# Shaping a minibinder against a bacterial S23 ribosomal protein

The starting design was a helical minibinder of 66 residues, set against a bacterial S23 ribosomal protein.

Target sequence: MATGLENLKIYQIAEGLEIGVHDLTKEFPKDEQYRSVDQLRRSSASVSNNIAESYGRYSHQEKIRMLIIARGEAEETKRNIIRSYKKDFISEEVANNFANEYTELLKGINGYIRFLRNQKNQLTI

Starting binder: MTLYEKAYEFVKEFIEQIKEDSDDDEFDTDWDVHYFVMYFSEKYGLNEEEQEIAEKFIEELFAELQ

The predicted pose of the binder on its target:
Amino acid sequence: MATGLENLKIYQIAEGLEIGVHDLTKEFPKDEQYRSVDQLRRSSASVSNNIAESYGRYSHQEKIRMLIIARGEAEETKRNIIRSYKKDFISEEVANNFANEYTELLKGINGYIRFLRNQKNQLTI
Amino acid sequence: MTLYEKAYEFVKEFIEQIKEDSDDDEFDTDWDVHYFVMYFSEKYGLNEEEQEIAEKFIEELFAELQ
Repeated sequence: MATGLENLKIYQIAEGLEIGVHDLTKEFPKDEQYRSVDQLRRSSASVSNNIAESYGRYSHQEKIRMLIIARGEAEETKRNIIRSYKKDFISEEVANNFANEYTELLKGINGYIRFLRNQKNQLTI
Repeated sequence: MTLYEKAYEFVKEFIEQIKEDSDDDEFDTDWDVHYFVMYFSEKYGLNEEEQEIAEKFIEELFAELQ
């Protein structure tokens, strides 16, 4: 039976993206360490952390609140990946791959929010 | 009521709610199917074979009900 945080598909995606962003930013210029690198590493880790916090909450409302935060951090990470391409830190192909994966993660987060909202309204009659 | 009858009612109500609310949203049924399978697998302790059957059934429901 697939249970636990490590088996939650959106968490697996977020963690993989966090590690990918970490590796990607090793290639950034040294003068970006406290700008683009720091921002990307913080926001991508925040996505994973907020999904994990949502998983650990009991109430659907608290789960949804944490997922909304994770969604915002994922949107920020996606925007900053695209800006990194525009600043010539990464190739177009690399940026598109990461952006597409963040778009898929955003769909997964939105789907979970949608499911939790509608599960709460289920009646047993 | 059978597991399949419960899944049918749940999916039907879910789709109806989304249609009422979704001016902006198109269906992304892959993730909706995923969360329904996850929910039923956990609730009823489905093994891998049962999960595959449930997944096909839920996919068909979303395709038919939009």

Binder helix 2 supplied most of the interface. Its W31 lay among target K9, I10, I13, E104, K107 and G108, its Y35, F36 and Y39 gathered around target F115, and its D32 formed a salt bridge with target R114. Binder helix 1 covered the stretch from target R114 to Q122.

All structures and effects on binding were computed, not measured. Each variant was built on the best design so far, called the reference.

## 1. Positions 35 and 39

Carrying Y to W at position 35 and Y to I at position 39, the complex was predicted to be far less stable than the starting one. Binder Y35 had lain against target G108 and G111, and binder Y39 against target F115 and Q119. The variant had no reliable placement. Tryptophan may have crowded the glycine surface, or isoleucine may have covered too little.

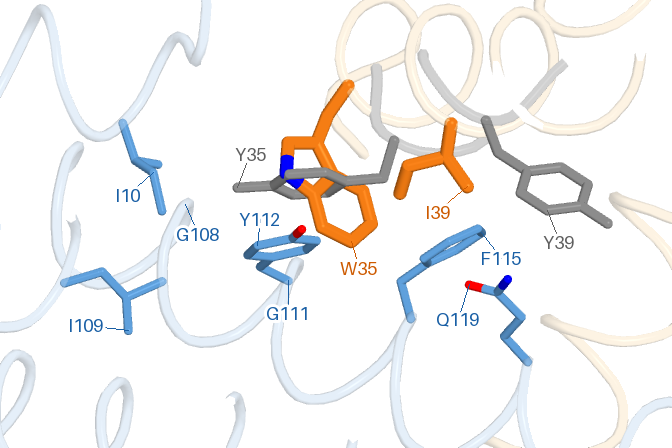
Y to W at position 35 and Y to I at position 39, overlaid on the reference pose near target G108, G111 and F115, with old side chains gray, new ones orange and target residues blue. Dashes in these pictures mark polar contacts in a single prediction; some don't hold up in repeat predictions, and the text doesn't count them.

## 2. Positions 38 and 39

The model suggested that M to F at position 38 and Y to F at position 39 left affinity about where it was. The binder shifted, with its F38 meeting target G4, N7, L8 and Y55, and its F39 meeting target Y112, F115, L123 and T124. Gains and losses of packing seemed to balance, and the reference stayed.

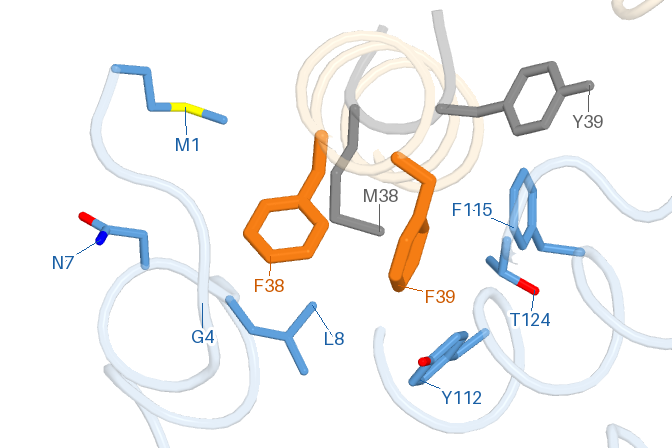
M to F at position 38 and Y to F at position 39, near target L8, Y112 and F115.

## 3. Positions 36 and 41

The variant with F to P at position 36 and S to P at position 41 showed greatly reduced predicted binding. Binder F36 had rested on target F115, while binder S41 only grazed target M1. No dependable pose emerged. Proline lacks the amide hydrogen that a helix needs, so helix 2 was probably disrupted.

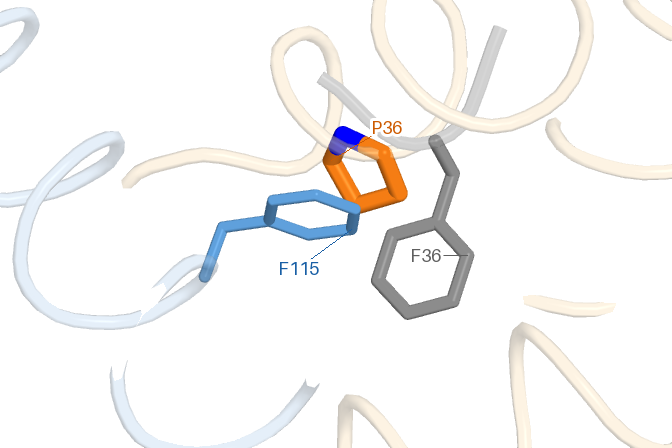
F to P at position 36, overlaid on the reference pose beside target F115.

## 4. Positions 28 and 38

With D to E at position 28 and M to Y at position 38, the modelled complex appeared far less stable. Binder D28, in a loop, had lightly touched target K107 and R114, and binder M38 had contacted target L8 and Y112. The variant's placement was uncertain, leaving the cause unresolved.

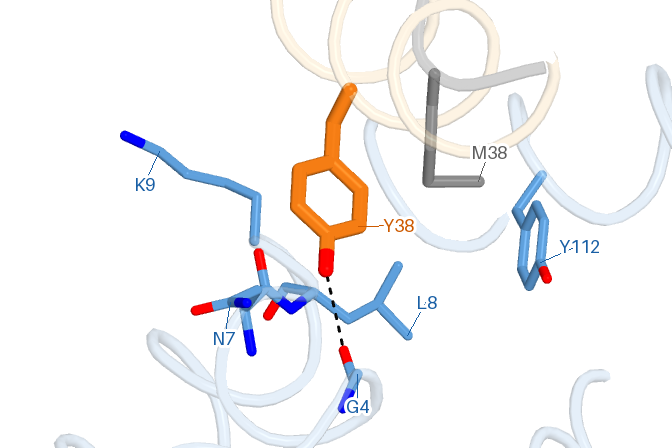
M to Y at position 38, near target N7, L8 and Y112.

## 5. Positions 13 and 17

The model suggested that E to T at position 13 and Q to S at position 17 left affinity much lower. Binder E13 had hydrogen-bonded to target Q122, and binder Q17 had brushed target N118. No clear pose remained. Shorter side chains with less preference for helices may have cost both reach and stability in helix 1.

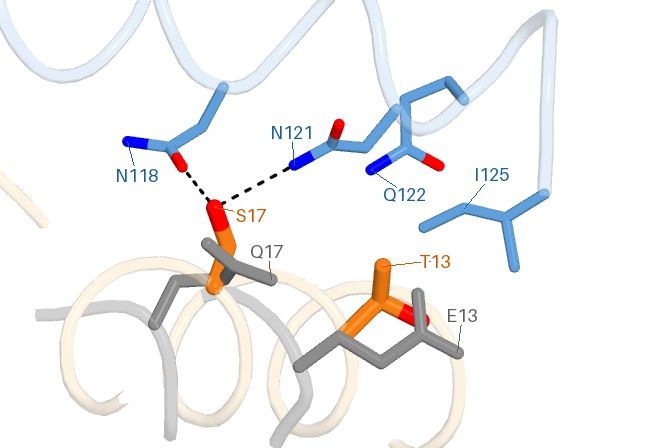
E to T at position 13 and Q to S at position 17, near target N118 and Q122.

## 6. Positions 28 and 42

The variant with D to F at position 28 and E to F at position 42 showed sharply reduced predicted binding. Both acids had been peripheral, binder D28 near target K107 and R114, and binder E42 near target T3. The variant could not be placed reliably. Losing negative charge near basic target residues was one possible cause.

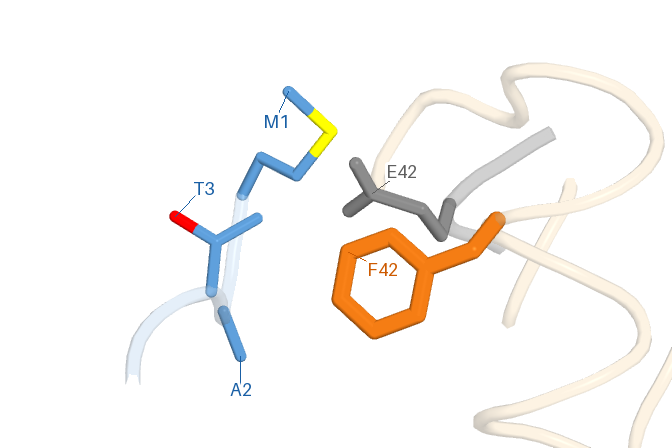
E to F at position 42, overlaid on the reference pose near target M1, A2 and T3.

## 7. Positions 18, 21, 35 and 38

Carrying I to V at position 18, D to N at position 21, Y to F at position 35 and M to F at position 38, the complex was predicted to be more stable. In a shifted pose, binder V18 reached target N118 as well as R114, and binder N21 gained a hydrogen bond to target N118.

Binder F35 gave up the tyrosine's hydrogen bond to the target G108 backbone but lay against target L8, G111, Y112 and F115. Binder F38 spread over target G4, N7, L8 and Y55. No single replacement could be credited, and all four entered the new reference.

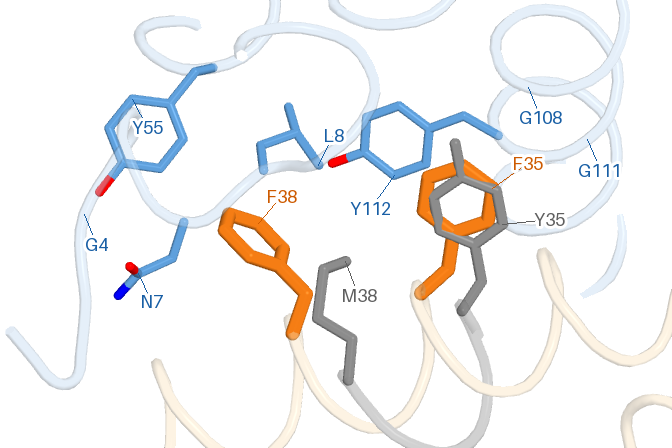
Y to F at position 35 and M to F at position 38, near target L8, Y55, G111 and Y112.

## 8. Positions 10 and 35

The model suggested that F to M at position 10 and F to I at position 35 left affinity essentially unchanged. Binder M10 lost the packing on target L123 and only skimmed target Q119. Binder I35 kept target G111, Y112 and F115 but lost L8. Neither ring seemed essential in this setting, and the reference was retained.

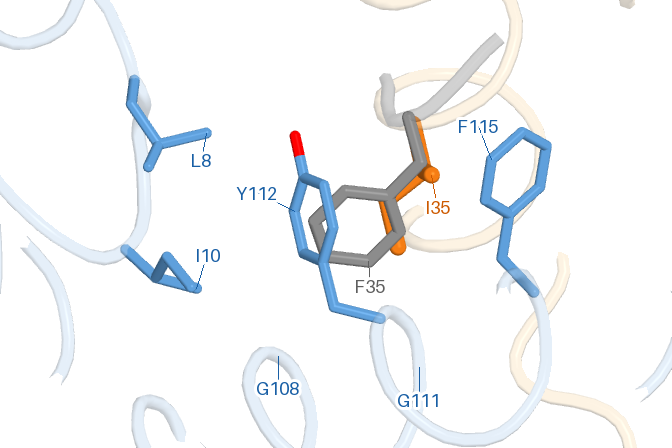
F to I at position 35, near target G111, Y112 and F115.

## 9. Positions 39 and 48

The variant with Y to K at position 39 and E to D at position 48 showed much weaker predicted binding. Binder Y39 had packed against target F115 and L123 and hydrogen-bonded to the latter's backbone, whereas binder E48 had no lasting contact. No trustworthy pose resulted, plausibly because a charged lysine suited this nonpolar patch poorly.

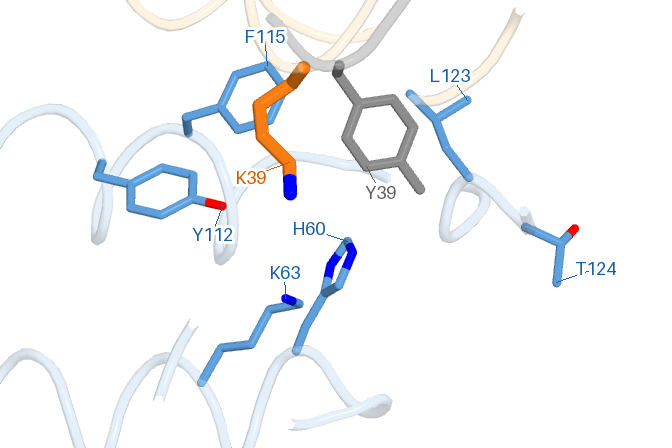
Y to K at position 39, overlaid on the reference pose near target Y112, F115 and L123.

## 10. Positions 14 and 36

With F to Y at position 14 and F to L at position 36, the modelled complex appeared more stable, and both replacements were kept. Binder Y14 still met target F115 and N118, and binder L36 still met target F115. Some packing elsewhere disappeared, so the contacts did not explain the gain.

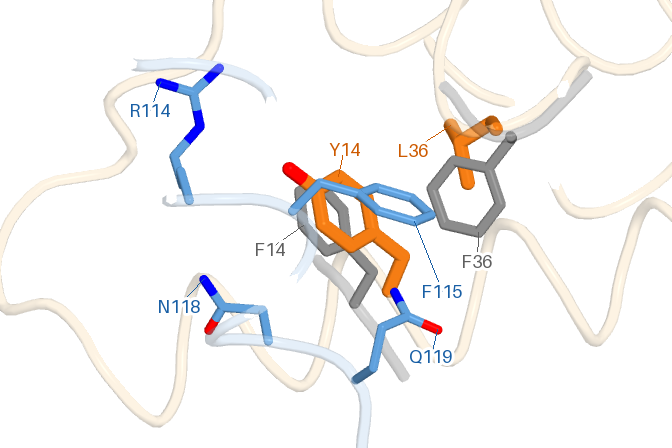
F to Y at position 14 and F to L at position 36, near target F115 and N118.

## 11. Positions 34 and 39

The model suggested that H to Y at position 34 and Y to F at position 39 raised affinity. Binder Y34 kept the hydrogen bond to the target K9 backbone but lost target L8. Binder F39 lost a hydrogen bond to target Y112 and traded target L123 and I125 for Y55, while staying against Y112 and F115.

This aromatic cluster may have helped, although F39 had brought no net gain in variant 2. Both replacements joined the reference.

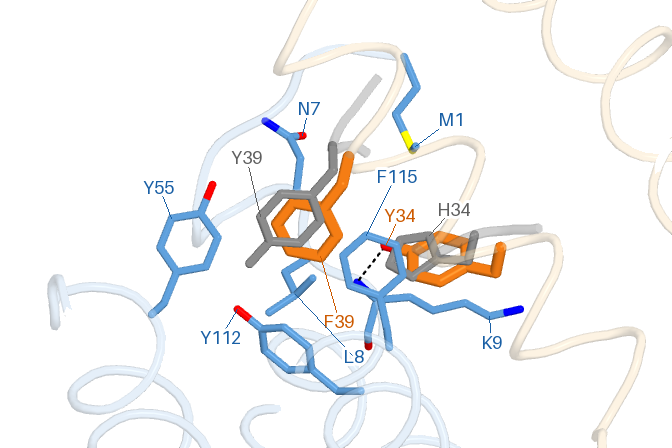
H to Y at position 34 and Y to F at position 39, near target K9, Y55, Y112 and F115.

## 12. Positions 14 and 32

The variant with Y to K at position 14 and D to E at position 32 showed greatly reduced predicted binding. Binder E32 preserved the salt bridge to target R114. Binder K14, however, touched only target N118, where tyrosine had also covered R114 and F115. Losing the ring and adding positive charge near an arginine seemed the likelier cause.

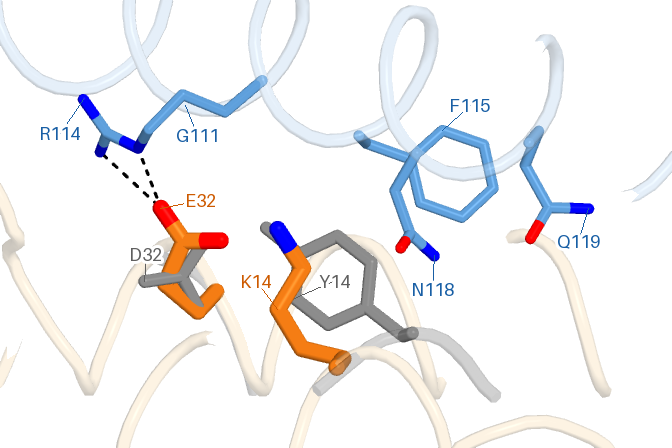
Y to K at position 14 and D to E at position 32, near target R114, F115 and N118.

## 13. Positions 34, 36, 42 and 51

Carrying Y to V at position 34, L to A at position 36, E to N at position 42 and Q to N at position 51, the complex was predicted to be far less stable. Binder V34 and A36 still touched target K9 and F115, respectively, but hydrogen bonds to target Y55 and to the backbones of target K9 and M1 vanished. Every side chain had shrunk, suggesting a cumulative loss of reach.

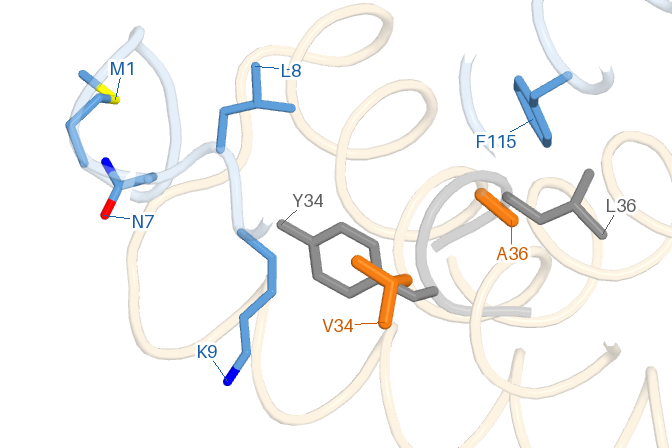
Y to V at position 34 and L to A at position 36, near target K9 and F115.

## 14. Positions 32 and 34

The model suggested that D to S at position 32 and Y to F at position 34 lowered affinity. Binder S32 lost the salt bridge to target R114, and binder F34 packed against target L8 and K9 without the backbone hydrogen bond. Binder D23 took up a salt bridge with target R114, perhaps cushioning the loss.

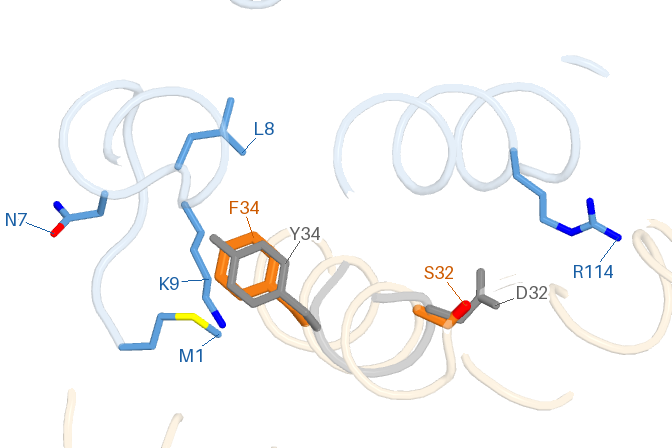
D to S at position 32 and Y to F at position 34, near target K9 and R114.

## 15. Positions 14 and 51

The variant with Y to L at position 14 and Q to Y at position 51 showed reduced predicted binding. Binder L14 kept target F115 and N118 but exchanged R114 for Q119. Binder Y51 lost the glutamine's packing and hydrogen bond with target M1. Either replacement could have been responsible.

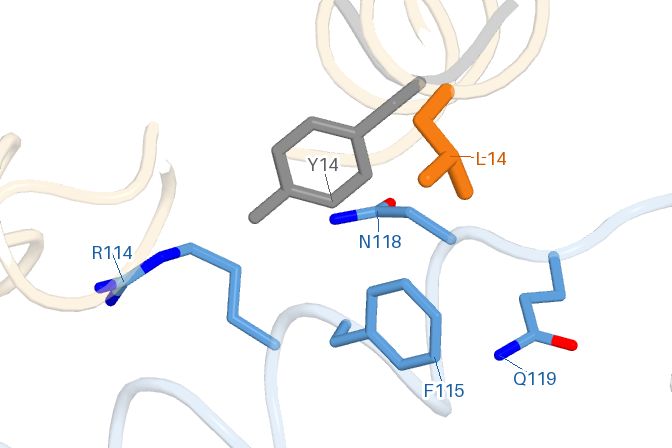
Y to L at position 14, near target R114, F115, N118 and Q119.

## 16. Positions 20 and 27

With E to K at position 20 and F to L at position 27, the modelled complex appeared more stable, and this variant became the reference. Before and after, binder position 20 made no steady contact and position 27 only grazed target R114. Binder D23 gained a hydrogen bond to target N118, so the benefit may have come indirectly through the loop.

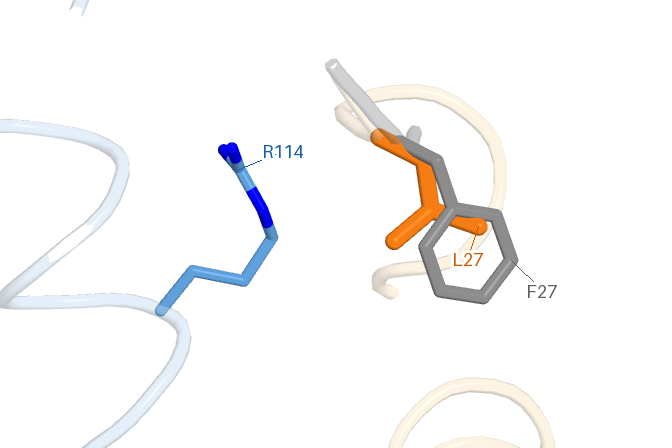
F to L at position 27, beside target R114.

## 17. Positions 28 and 35

The model suggested that D to A at position 28 and F to L at position 35 left affinity far lower. Binder A28 lost the light contact with target K107 and R114. Binder L35 held target Y112 and F115 but not I10, G108 or G111, and binder W31 lost its hold on target E104. The center of the interface appeared to have loosened.

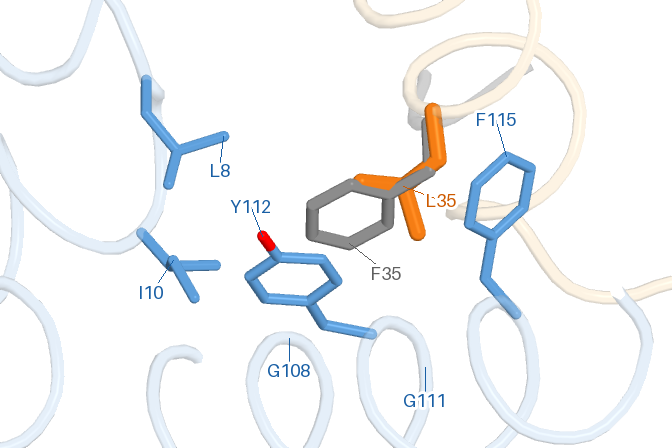
F to L at position 35, near target I10, G108, G111 and Y112.

## 18. Positions 28 and 35

The variant with D to L at position 28 and F to I at position 35 showed much weaker predicted binding. Binder L28 grazed only target R114, and binder I35 lost target I10 and G108. Because I35 had been tolerated in variant 8, suspicion fell on the loss of binder D28, though the surrounding sequence had since changed.

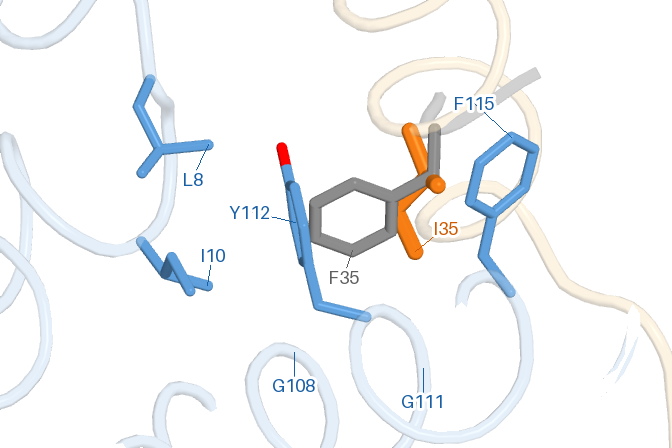
F to I at position 35, near target I10, G108, Y112 and F115.

## 19. Positions 28 and 36

Carrying D to L at position 28 and L to Y at position 36, the complex was predicted to be far less stable. Binder Y36 kept target F115 and added L123, while binder L28 merely brushed target R114. The binder loop lost hydrogen bonds from its D23 to target N118 and from its E26 backbone to target R114, suggesting that binder D28 had helped organize it.

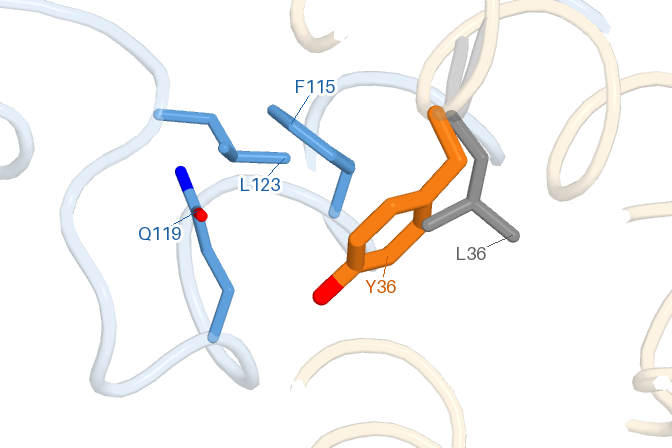
L to Y at position 36, near target F115, Q119 and L123.

## What this target wants from a binder

Variant 16 was the best overall, with predicted binding far better than the start and a confidently modelled interface. It combined the replacements from variants 7, 10, 11 and 16.

Final binder: MTLYEKAYEFVKEYIEQVKKNSDDDELDTDWDVYFLVFFFSEKYGLNEEEQEIAEKFIEELFAELQ

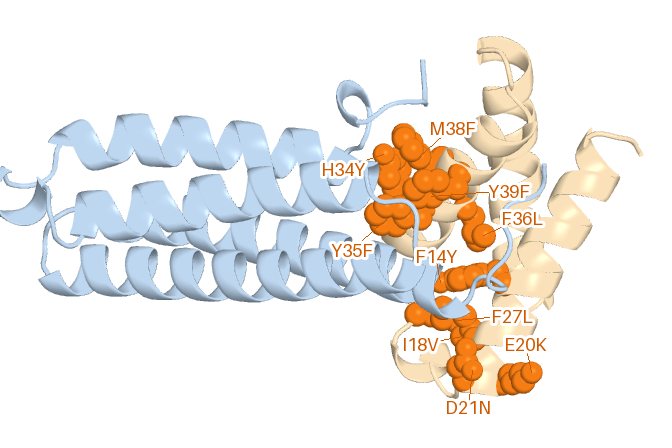
The final complex, with the target pale blue, the binder pale orange and side chains that differ from the start as orange spheres.

Replacements always came in groups, so preferences at single positions remained inferences. The predictions favored a largely aromatic face on binder helix 2. Its W31, never varied, sat by target I10 and E104, and its F35 lay over target G108 and G111, where the absence of side chains left room for a ring. Binder L36 met target F115, binder F38 met target N7 and L8, and binder F39 joined target Y55, Y112 and F115. From helix 1, binder Y14 added a ring against target F115 and N118.

Around this core, the predictions favored polar partners: binder D32 for target R114, binder E13 for target K120, binder Y34 for the target K9 backbone, binder E42 for target Y55, and binder N21 and D23 for target N118. They also favored keeping binder D28, since every variant without it fared far worse despite its slight contact.

The predictions disfavored proline in helix 2, lysine at binder positions 14 and 39, and shortening the side chains that supplied hydrogen bonds at the rim.